# Reviewing a nanobody interface with arylmalonate decarboxylase

The target is arylmalonate decarboxylase from Alphaproteobacteria: MRSETLAAAQRAGLTDLEGMPRLGVLVPPANPTVEPELARLLLPAGKLYAARFPVMPDTTLDERNARYIDLYGPTLGQMAGLSLNAAVVGLTGPSYRLLPDGDRALSERLGTEAMKVATASHAIGCLLEALGVRRLALVSPYQKALTAQAVAYWEAAGHDVVQVVSLSETFRAYEMGTADVQRGLDGISGEAQAVVISGTGLLTLPAILAARQAGSVPVLSSNIACAWWLRRAAGVRVSAPVLEAVLPEVA

The starting binder is a 123-residue nanobody (VHH): EVQLVESGGRLVRTGGSLRLSCAASGFTFSKYMMGWFRQAPGKEREVVAAIVRSGVISWHADFVKGRFTISRDNAKNTVYLQMNSLKPEDTAVYYCAAAIGLLEDGGLPEAYWGQGTQVTVSS

A model of the two together, with the target as the first chain:
Amino acid sequence: MRSETLAAAQRAGLTDLEGMPRLGVLVPPANPTVEPELARLLLPAGKLYAARFPVMPDTTLDERNARYIDLYGPTLGQMAGLSLNAAVVGLTGPSYRLLPDGDRALSERLGTEAMKVATASHAIGCLLEALGVRRLALVSPYQKALTAQAVAYWEAAGHDVVQVVSLSETFRAYEMGTADVQRGLDGISGEAQAVVISGTGLLTLPAILAARQAGSVPVLSSNIACAWWLRRAAGVRVSAPVLEAVLPEVA
Amino acid sequence: EVQLVESGGRLVRTGGSLRLSCAASGFTFSKYMMGWFRQAPGKEREVVAAIVRSGVISWHADFVKGRFTISRDNAKNTVYLQMNSLKPEDTAVYYCAAAIGLLEDGGLPEAYWGQGTQVTVSS
Repeated sequence: MRSETLAAAQRAGLTDLEGMPRLGVLVPPANPTVEPELARLLLPAGKLYAARFPVMPDTTLDERNARYIDLYGPTLGQMAGLSLNAAVVGLTGPSYRLLPDGDRALSERLGTEAMKVATASHAIGCLLEALGVRRLALVSPYQKALTAQAVAYWEAAGHDVVQVVSLSETFRAYEMGTADVQRGLDGISGEAQAVVISGTGLLTLPAILAARQAGSVPVLSSNIACAWWLRRAAGVRVSAPVLEAVLPEVA
Repeated sequence: EVQLVESGGRLVRTGGSLRLSCAASGFTFSKYMMGWFRQAPGKEREVVAAIVRSGVISWHADFVKGRFTISRDNAKNTVYLQMNSLKPEDTAVYYCAAAIGLLEDGGLPEAYWGQGTQVTVSS
């Protein structure tokens, strides 16, 4: 009996969650951005659940990236009781060493018949394929070595990386905001069919929306791609107004 | 047959400059990431620099601190290492490598390797 009870709730701004898929994300412990960005991008699909990787004190980004893959299975296991319909791994760096074929194979091994799983990099790859992108520009918050790994990943996937814009000489993504992303996007010139913003830790959505309203080519953050992938993997049918505003090509 | 042939290694004084070249044949050069590695006597081989297949970005090990520059010319199937401000600790055999994937952390099992060129930096 859903008709009038739900209508009254909807008039009060309460989204009906009954019947919506349960979606998961694995989050680096200090990443302040994945959860709030995914939550906004997925609205009104409100069943988003997170598990965090352990804190790794006194480690560099490179050291943490070397350890994360072994933690994906155990960290997903923390959510086993939720019967998730789909999940994403909310970071990109560890995937680059696997290259696209290894990353896809890892994504498939993490999943089950009931719960599809993708890494953020694999989700971006799927979205680039869906958009028919060959030439891309990369905006990267990483130091040069990790940025080069990202370029190698996209080149191995069959894309031409025609431009790279580095936001920082060191990893500071969790400290960056809209102005930093706007500066990176303003630096894009040339023949790219899409822009990929690497990493899940940047606050990107206002800057992306502004660029799109100003007529840019599609701009994909890792979190945009994860939201899009989760919806497809879990069969979410309700419109996602925020996702549609930043990436109308997939609406 | 795949071949990577390094050249340009020689004896040079501290503070000097040197350019290494690596000529490639037997594979589609423009589809491979290229790198330079070095191995000093009694030490493990280590990555010096790498450049993606398009050349749009390159990476250099911290120990060269902007003194070395990798570049590539896909039309000539050649990768280069410009070495400036050389130090005695740069003395090593320098190897050219090619791989479809990442050239970091000691190389890949499926990488193609050259035979090496000796660089010796004297006081």

The site centers on a largely helical stretch of the target from K144 to E155 and a neighboring strand containing Q163 and V164. The starting binder covers it mainly with CDR2, while CDR3 reaches target Q149. Numbering is sequential along each chain and follows no antibody scheme. All structures and binding outcomes here come from computation rather than experiment.

Each trial is compared with the parent sequence, meaning the best design up to that point. Mutations are always in the binder.

## 1. V56Y and D105Y

The V56Y and D105Y variant is predicted to bind worse than the parent sequence. In CDR2, V56 rests against target Q163 and V164, while D105 in CDR3 has no steady partner. The variant cannot be placed reliably. Tyrosine may be too bulky beside the strand, but either mutation could be responsible, and neither is kept.

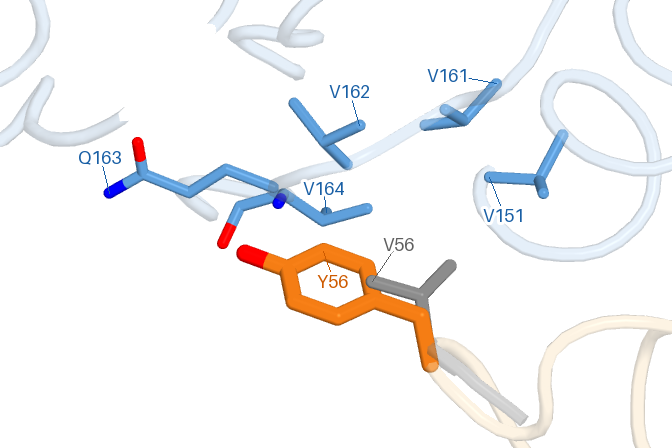
V56Y is overlaid on the parent pose near target Q163 and V164, with the old side chain gray, the new one orange and target residues blue. Only one of the repeated predictions is pictured each time, with dashes for its possible hydrogen bonds; the discussion ignores those that don't recur across predictions.

## 2. E104A

For E104A, the computed call is better binding. This CDR3 position gives up a hydrogen bond to target Q149, and the alanine meets target D62 instead. Binder I100 also gains contact with target L99. Removing a carboxylate near an acidic residue may let the loop settle more comfortably. E104A is carried forward.

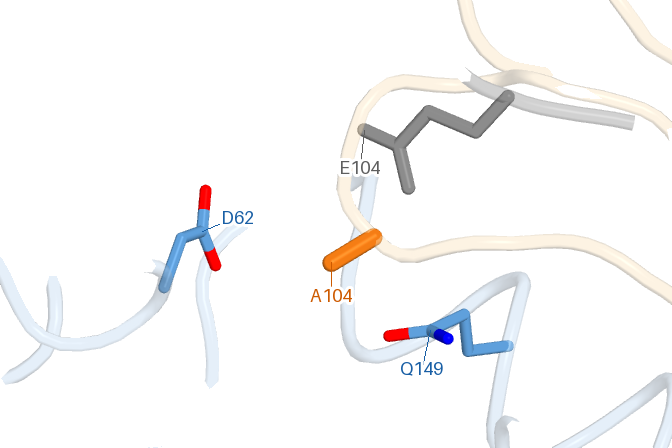
E104A is shown with target D62 and Q149, the old binder overlaid on the new pose.

## 3. S58F and L103Q

With S58F and L103Q, binding is expected to be far looser. Both original residues are peripheral: S58 in CDR2 grazes target K144, and L103 in CDR3 brushes target R97 and Q149. The variant has no dependable pose, and such light contacts do not explain so large a loss. Both mutations are dropped.

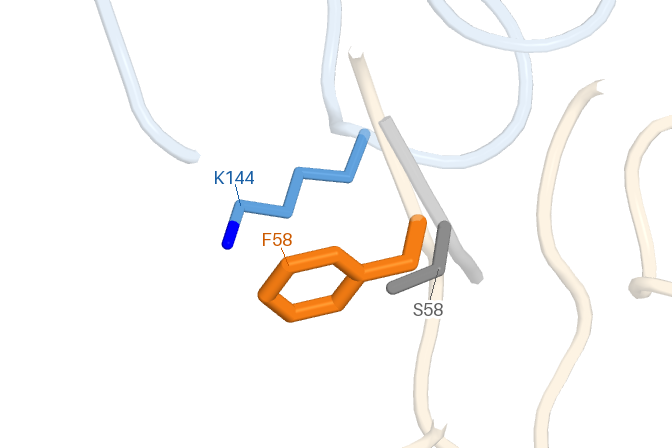
S58F is shown beside target K144.

## 4. I100R

I100R leaves predicted binding about where it is. The CDR3 isoleucine lies against target L99, which the arginine only skims. Losing that packing at no apparent cost suggests a tolerant position at the rim of the site. The parent sequence keeps I100.

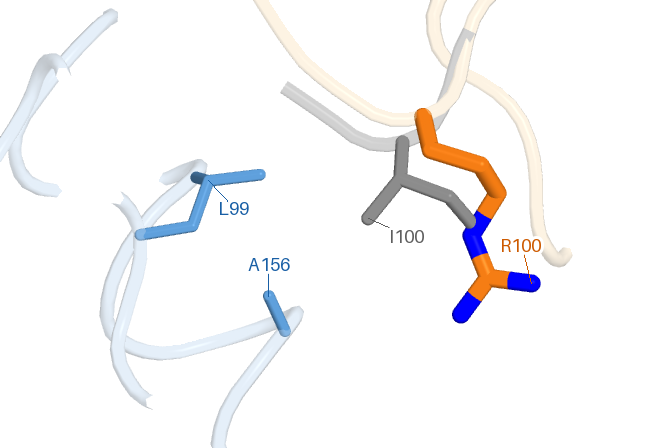
I100R is shown with target L99 and A156.

## 5. G101P

The G101P variant is modelled as a far worse binder. G101 in CDR3 makes only glancing contact with target L99, and no reliable complex emerges with proline. Proline restricts the backbone and removes its amide hydrogen, so it may prevent a loop shape that glycine allows. G101 stays.

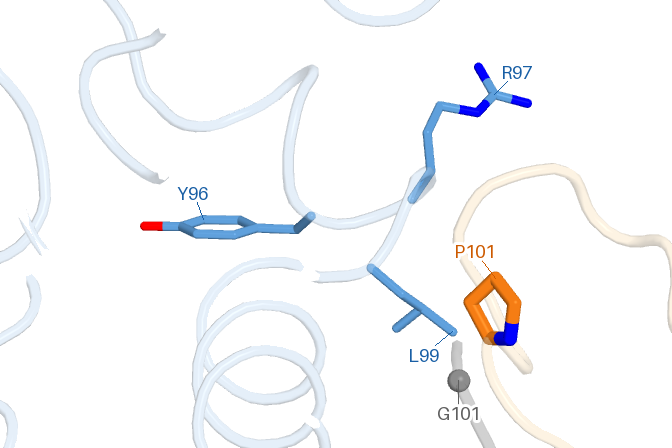
G101P is overlaid on the parent pose near target Y96, R97 and L99.

## 6. R53H and W59R

For R53H with W59R, the prediction is far worse binding. Binder R53 holds target E155 through a salt bridge, hydrogen bonds and packing, while binder W59 lies against target K144 and A145. The variant's placement is uncertain. Histidine is shorter than arginine and mostly neutral, and arginine at 59 would bring positive charge toward target K144. Either could hurt, and neither CDR2 mutation is kept.

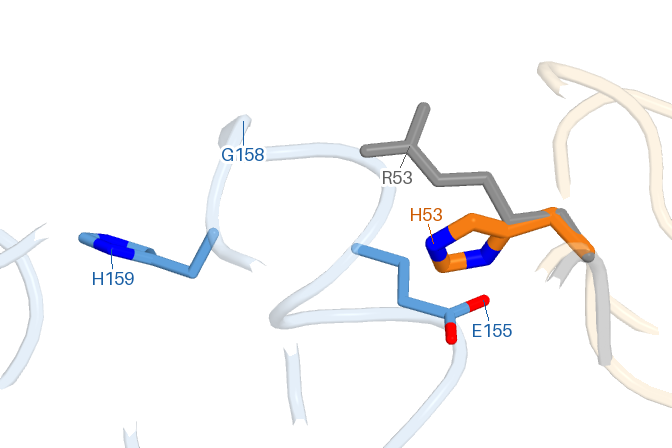
R53H is overlaid on the parent pose near target E155, G158 and H159.

## 7. I100E and L103F

Together, I100E and L103F are expected to give tighter binding. Packing against target L99 dwindles to a light touch with E100, and F103 has no steady partner where leucine brushes target R97 and Q149. Binder R53 also loses its salt bridge to target E155, though its hydrogen bonds remain. These contacts do not explain the gain, and neither mutation can be credited alone. Both enter the parent sequence.

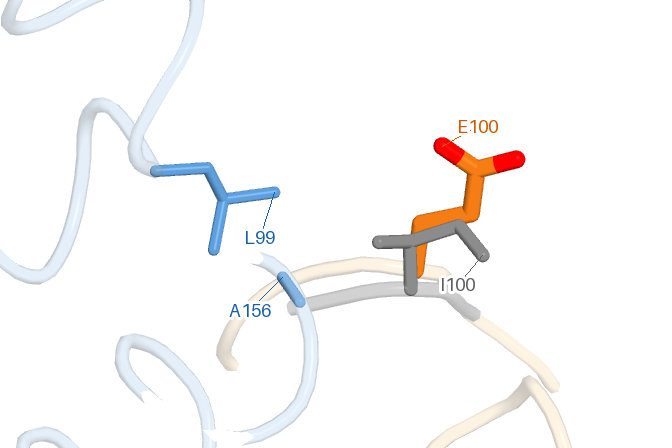
I100E is shown with target L99 and A156.

## 8. L102K and D105N

L102K with D105N greatly weakens predicted binding. In CDR3, L102 sits against target Y96, R97 and Q149, and D105 just reaches target R97. The variant yields no trustworthy pose. The pair removes a hydrophobic side chain and an acidic one beside a target arginine, and the effects cannot be separated. The parent sequence is unchanged.

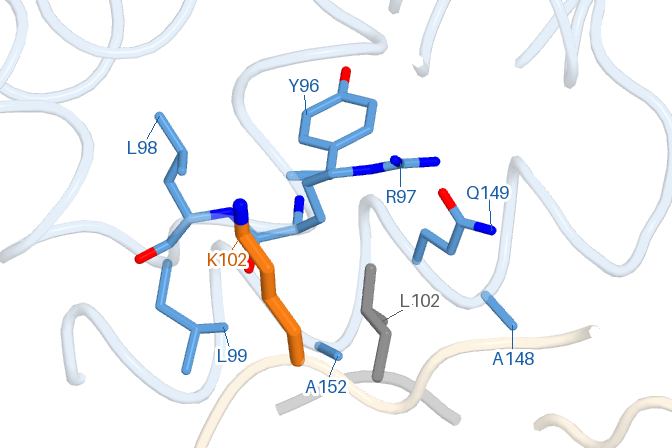
L102K is overlaid on the parent pose near target Y96, R97 and Q149.

## 9. R53N and E100Y

The R53N and E100Y variant looks far worse in the prediction. Binder R53 hydrogen-bonds to target E155 and lies along it and A156, whereas E100 only grazes target L99. The variant's contacts cannot be assigned. Asparagine may lack the reach needed at 53, although the tyrosine could also contribute. Both are discarded.

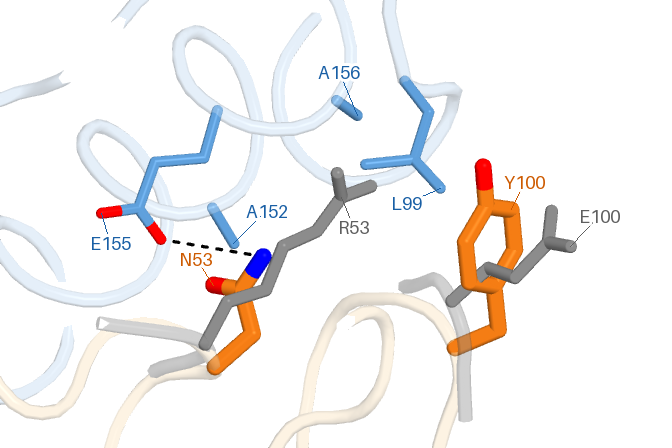
R53N and E100Y are shown with target L99, A152, E155 and A156.

## 10. S54G

For S54G, the computed call is far worse binding. S54 in CDR2 hydrogen-bonds to target E155 through both backbone and side chain, and the glycine variant finds no convincing placement. Losing the hydroxyl, perhaps along with some loop rigidity, is the likely cause. Serine is retained.

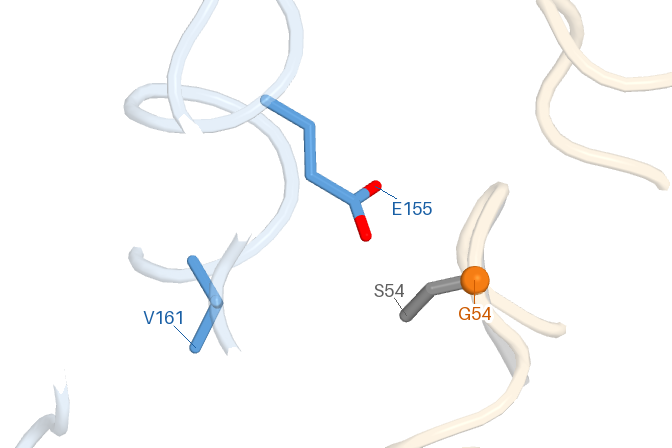
S54G is shown with target E155 and V161.

## 11. V52I

With V52I, binding is expected to be much looser. V52 in CDR2 nestles against target A148, V151 and E155 on the helix face. Isoleucine adds just one methylene group, yet leaves no reliable pose. The result suggests a close fit with little spare room, and V52 stays.

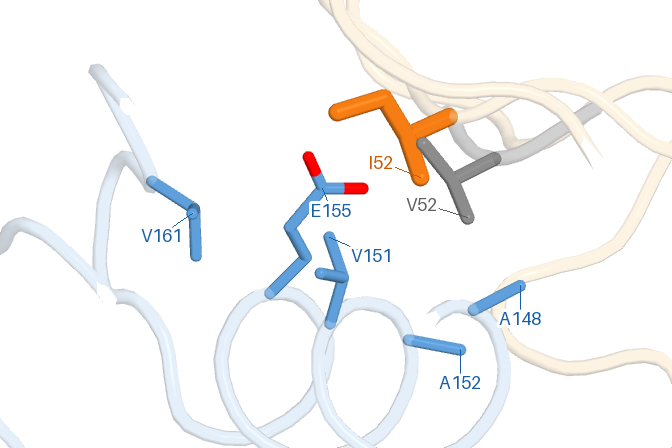
V52I is shown with target A148, V151, A152 and E155.

## 12. D105K

D105K sharply weakens modelled binding. The aspartate has only marginal contact with target R97, and the lysine variant cannot be positioned with confidence. Reversing the charge near that arginine plausibly turns attraction into repulsion, which can act without close packing. The mutation is rejected.

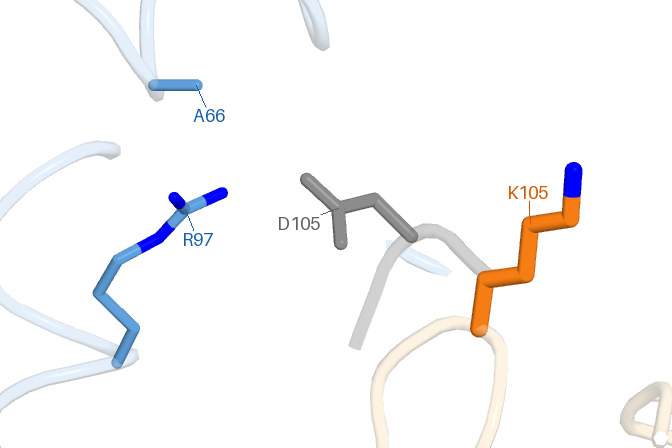
D105K is overlaid on the parent pose near target A66 and R97.

## 13. R53L and L102D

The R53L and L102D variant is predicted to be a far worse binder. Leucine at 53 cannot reproduce arginine's side-chain hydrogen bond to the backbone of target E155. Aspartate at 102 puts a short, charged group where leucine meets target Y96, R97 and Q149. With no dependable pose and both loops altered, the cause stays unresolved, and neither mutation is kept.

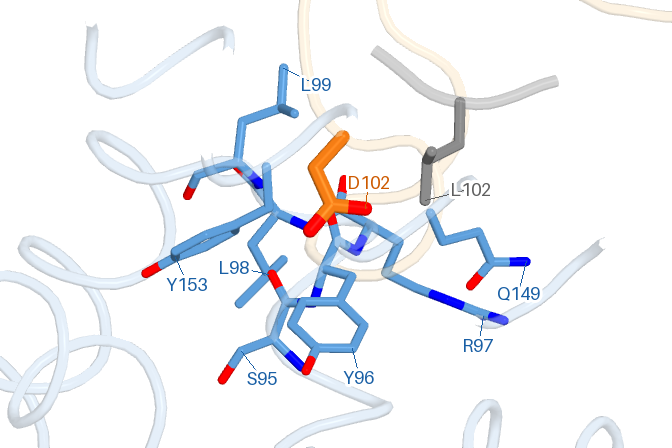
L102D is overlaid on the parent pose near target Y96, R97 and Q149.

## 14. I57Y and W59Y

For I57Y with W59Y, the prediction is better binding. Y57 keeps isoleucine's contacts with target T147, A148 and V151 and extends to K144 and V164. Y59 holds target K144 and A145 but gives up tryptophan's contact with A148, while binder V56 loses target V164. A larger residue at 57 beside a smaller one at 59 may fit the helix and strand better. The pair is carried forward, with its individual contributions unknown.

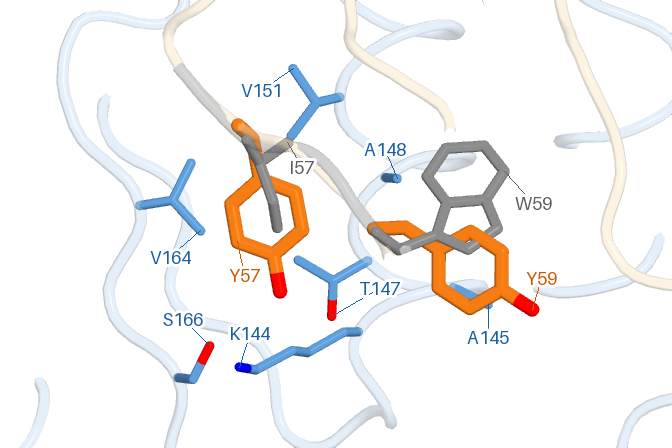
I57Y and W59Y are shown with target K144, A145, T147, A148, V151 and V164.

## 15. D105L

With D105L, binding is expected to be looser. In the current parent sequence, D105 forms a salt bridge with target R97. Leucine exchanges it for contact with target D62, probably a poor trade of a charge pair for a nonpolar group beside an acid. D105 is retained.

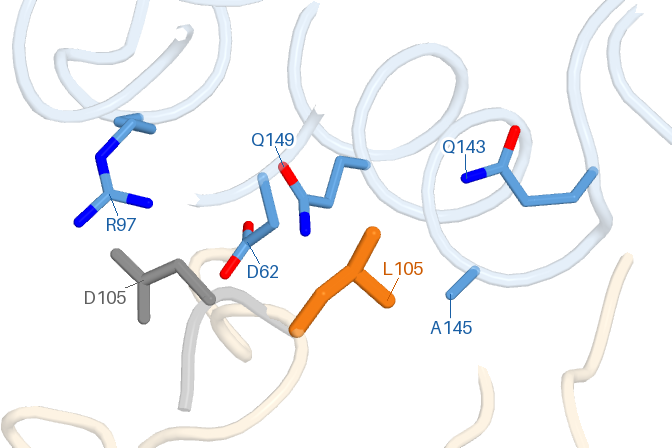
D105L is shown with target D62, R97 and Q149.

## 16. Y57S and Y59F

Y57S with Y59F weakens predicted binding. S57 still touches target A148 and V151 but no longer reaches K144, T147 or V164. F59 preserves the contacts with target K144 and A145, and binder V56 regains target V164. Lost bulk at 57 is the more visible explanation, though the missing hydroxyl at 59 may also matter. Both tyrosines stay.

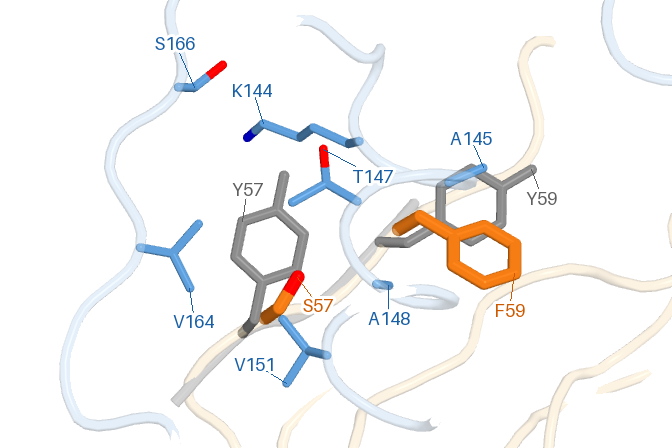
Y57S and Y59F are shown with target K144, A145, T147, A148, V151 and V164.

## 17. L102R

The L102R variant is modelled as a better binder than the parent sequence. L102 by now only brushes target Q149, whereas arginine lies against both Q149 and R97 of the target. Elsewhere, binder M33 gains target A148, binder V56 gains target V161, and binder V52 loses target E155. The added packing may outweigh the cost of placing a positive charge close to target R97. L102R is kept.

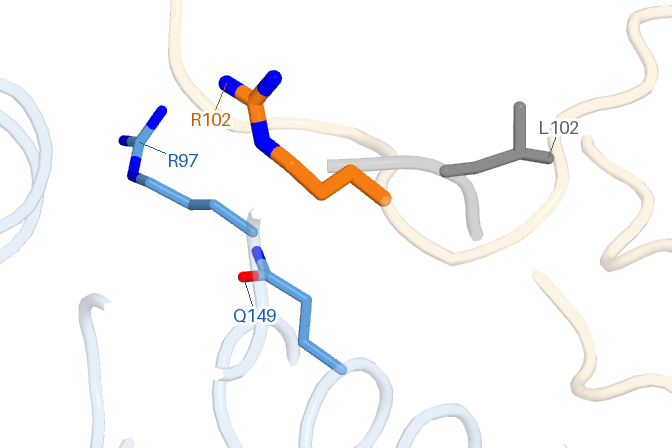
L102R is shown with target R97 and Q149.

## The best design and what the target favors

The best design carries I57Y, W59Y, I100E, L102R, L103F and E104A: EVQLVESGGRLVRTGGSLRLSCAASGFTFSKYMMGWFRQAPGKEREVVAAIVRSGVYSYHADFVKGRFTISRDNAKNTVYLQMNSLKPEDTAVYYCAAAEGRFADGGLPEAYWGQGTQVTVSS

It is predicted to bind far better than the starting binder, and its interface is modelled with confidence. Beyond CDR2 and CDR3, M33 in CDR1 touches target A148, and framework K65 forms a salt bridge with target E169 while lying near the like charge of target K144.

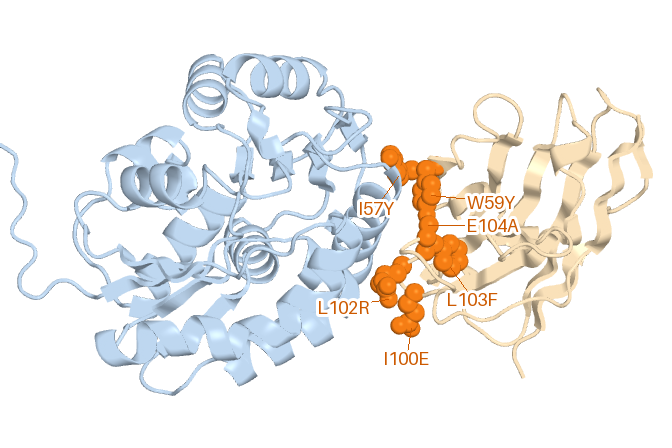
The final complex shows the target in pale blue and the binder in pale orange, with side chains that differ from the start as orange spheres.

The predictions favor an interface carried by CDR2. Target E155 calls for hydrogen-bond donors, supplied by binder R53 and S54. The case for S54 is direct, whereas R53 is only ever replaced alongside another mutation. Against target A148 and V151, binder position 52 favors a compact valine over even isoleucine. Binder V56 covers target V161 and V162, and the tyrosine pair at 57 and 59 spans the helix and reaches target V164.

In CDR3, the predictions favor glycine at 101, a small neutral alanine at 104 and an acidic aspartate at 105. Arginine at 102 suits target R97 and Q149 despite its charge, although variants with lysine or aspartate there, each bearing a second mutation, fare far worse. Position 100 appears more tolerant, and its glutamate, which finally rests against target L99, is supported only together with F103.

The changes to avoid, on these predictions, are added bulk at 52, loss of the hydroxyl at 54, proline at 101 and replacement of the acid at 105, especially by a positive charge.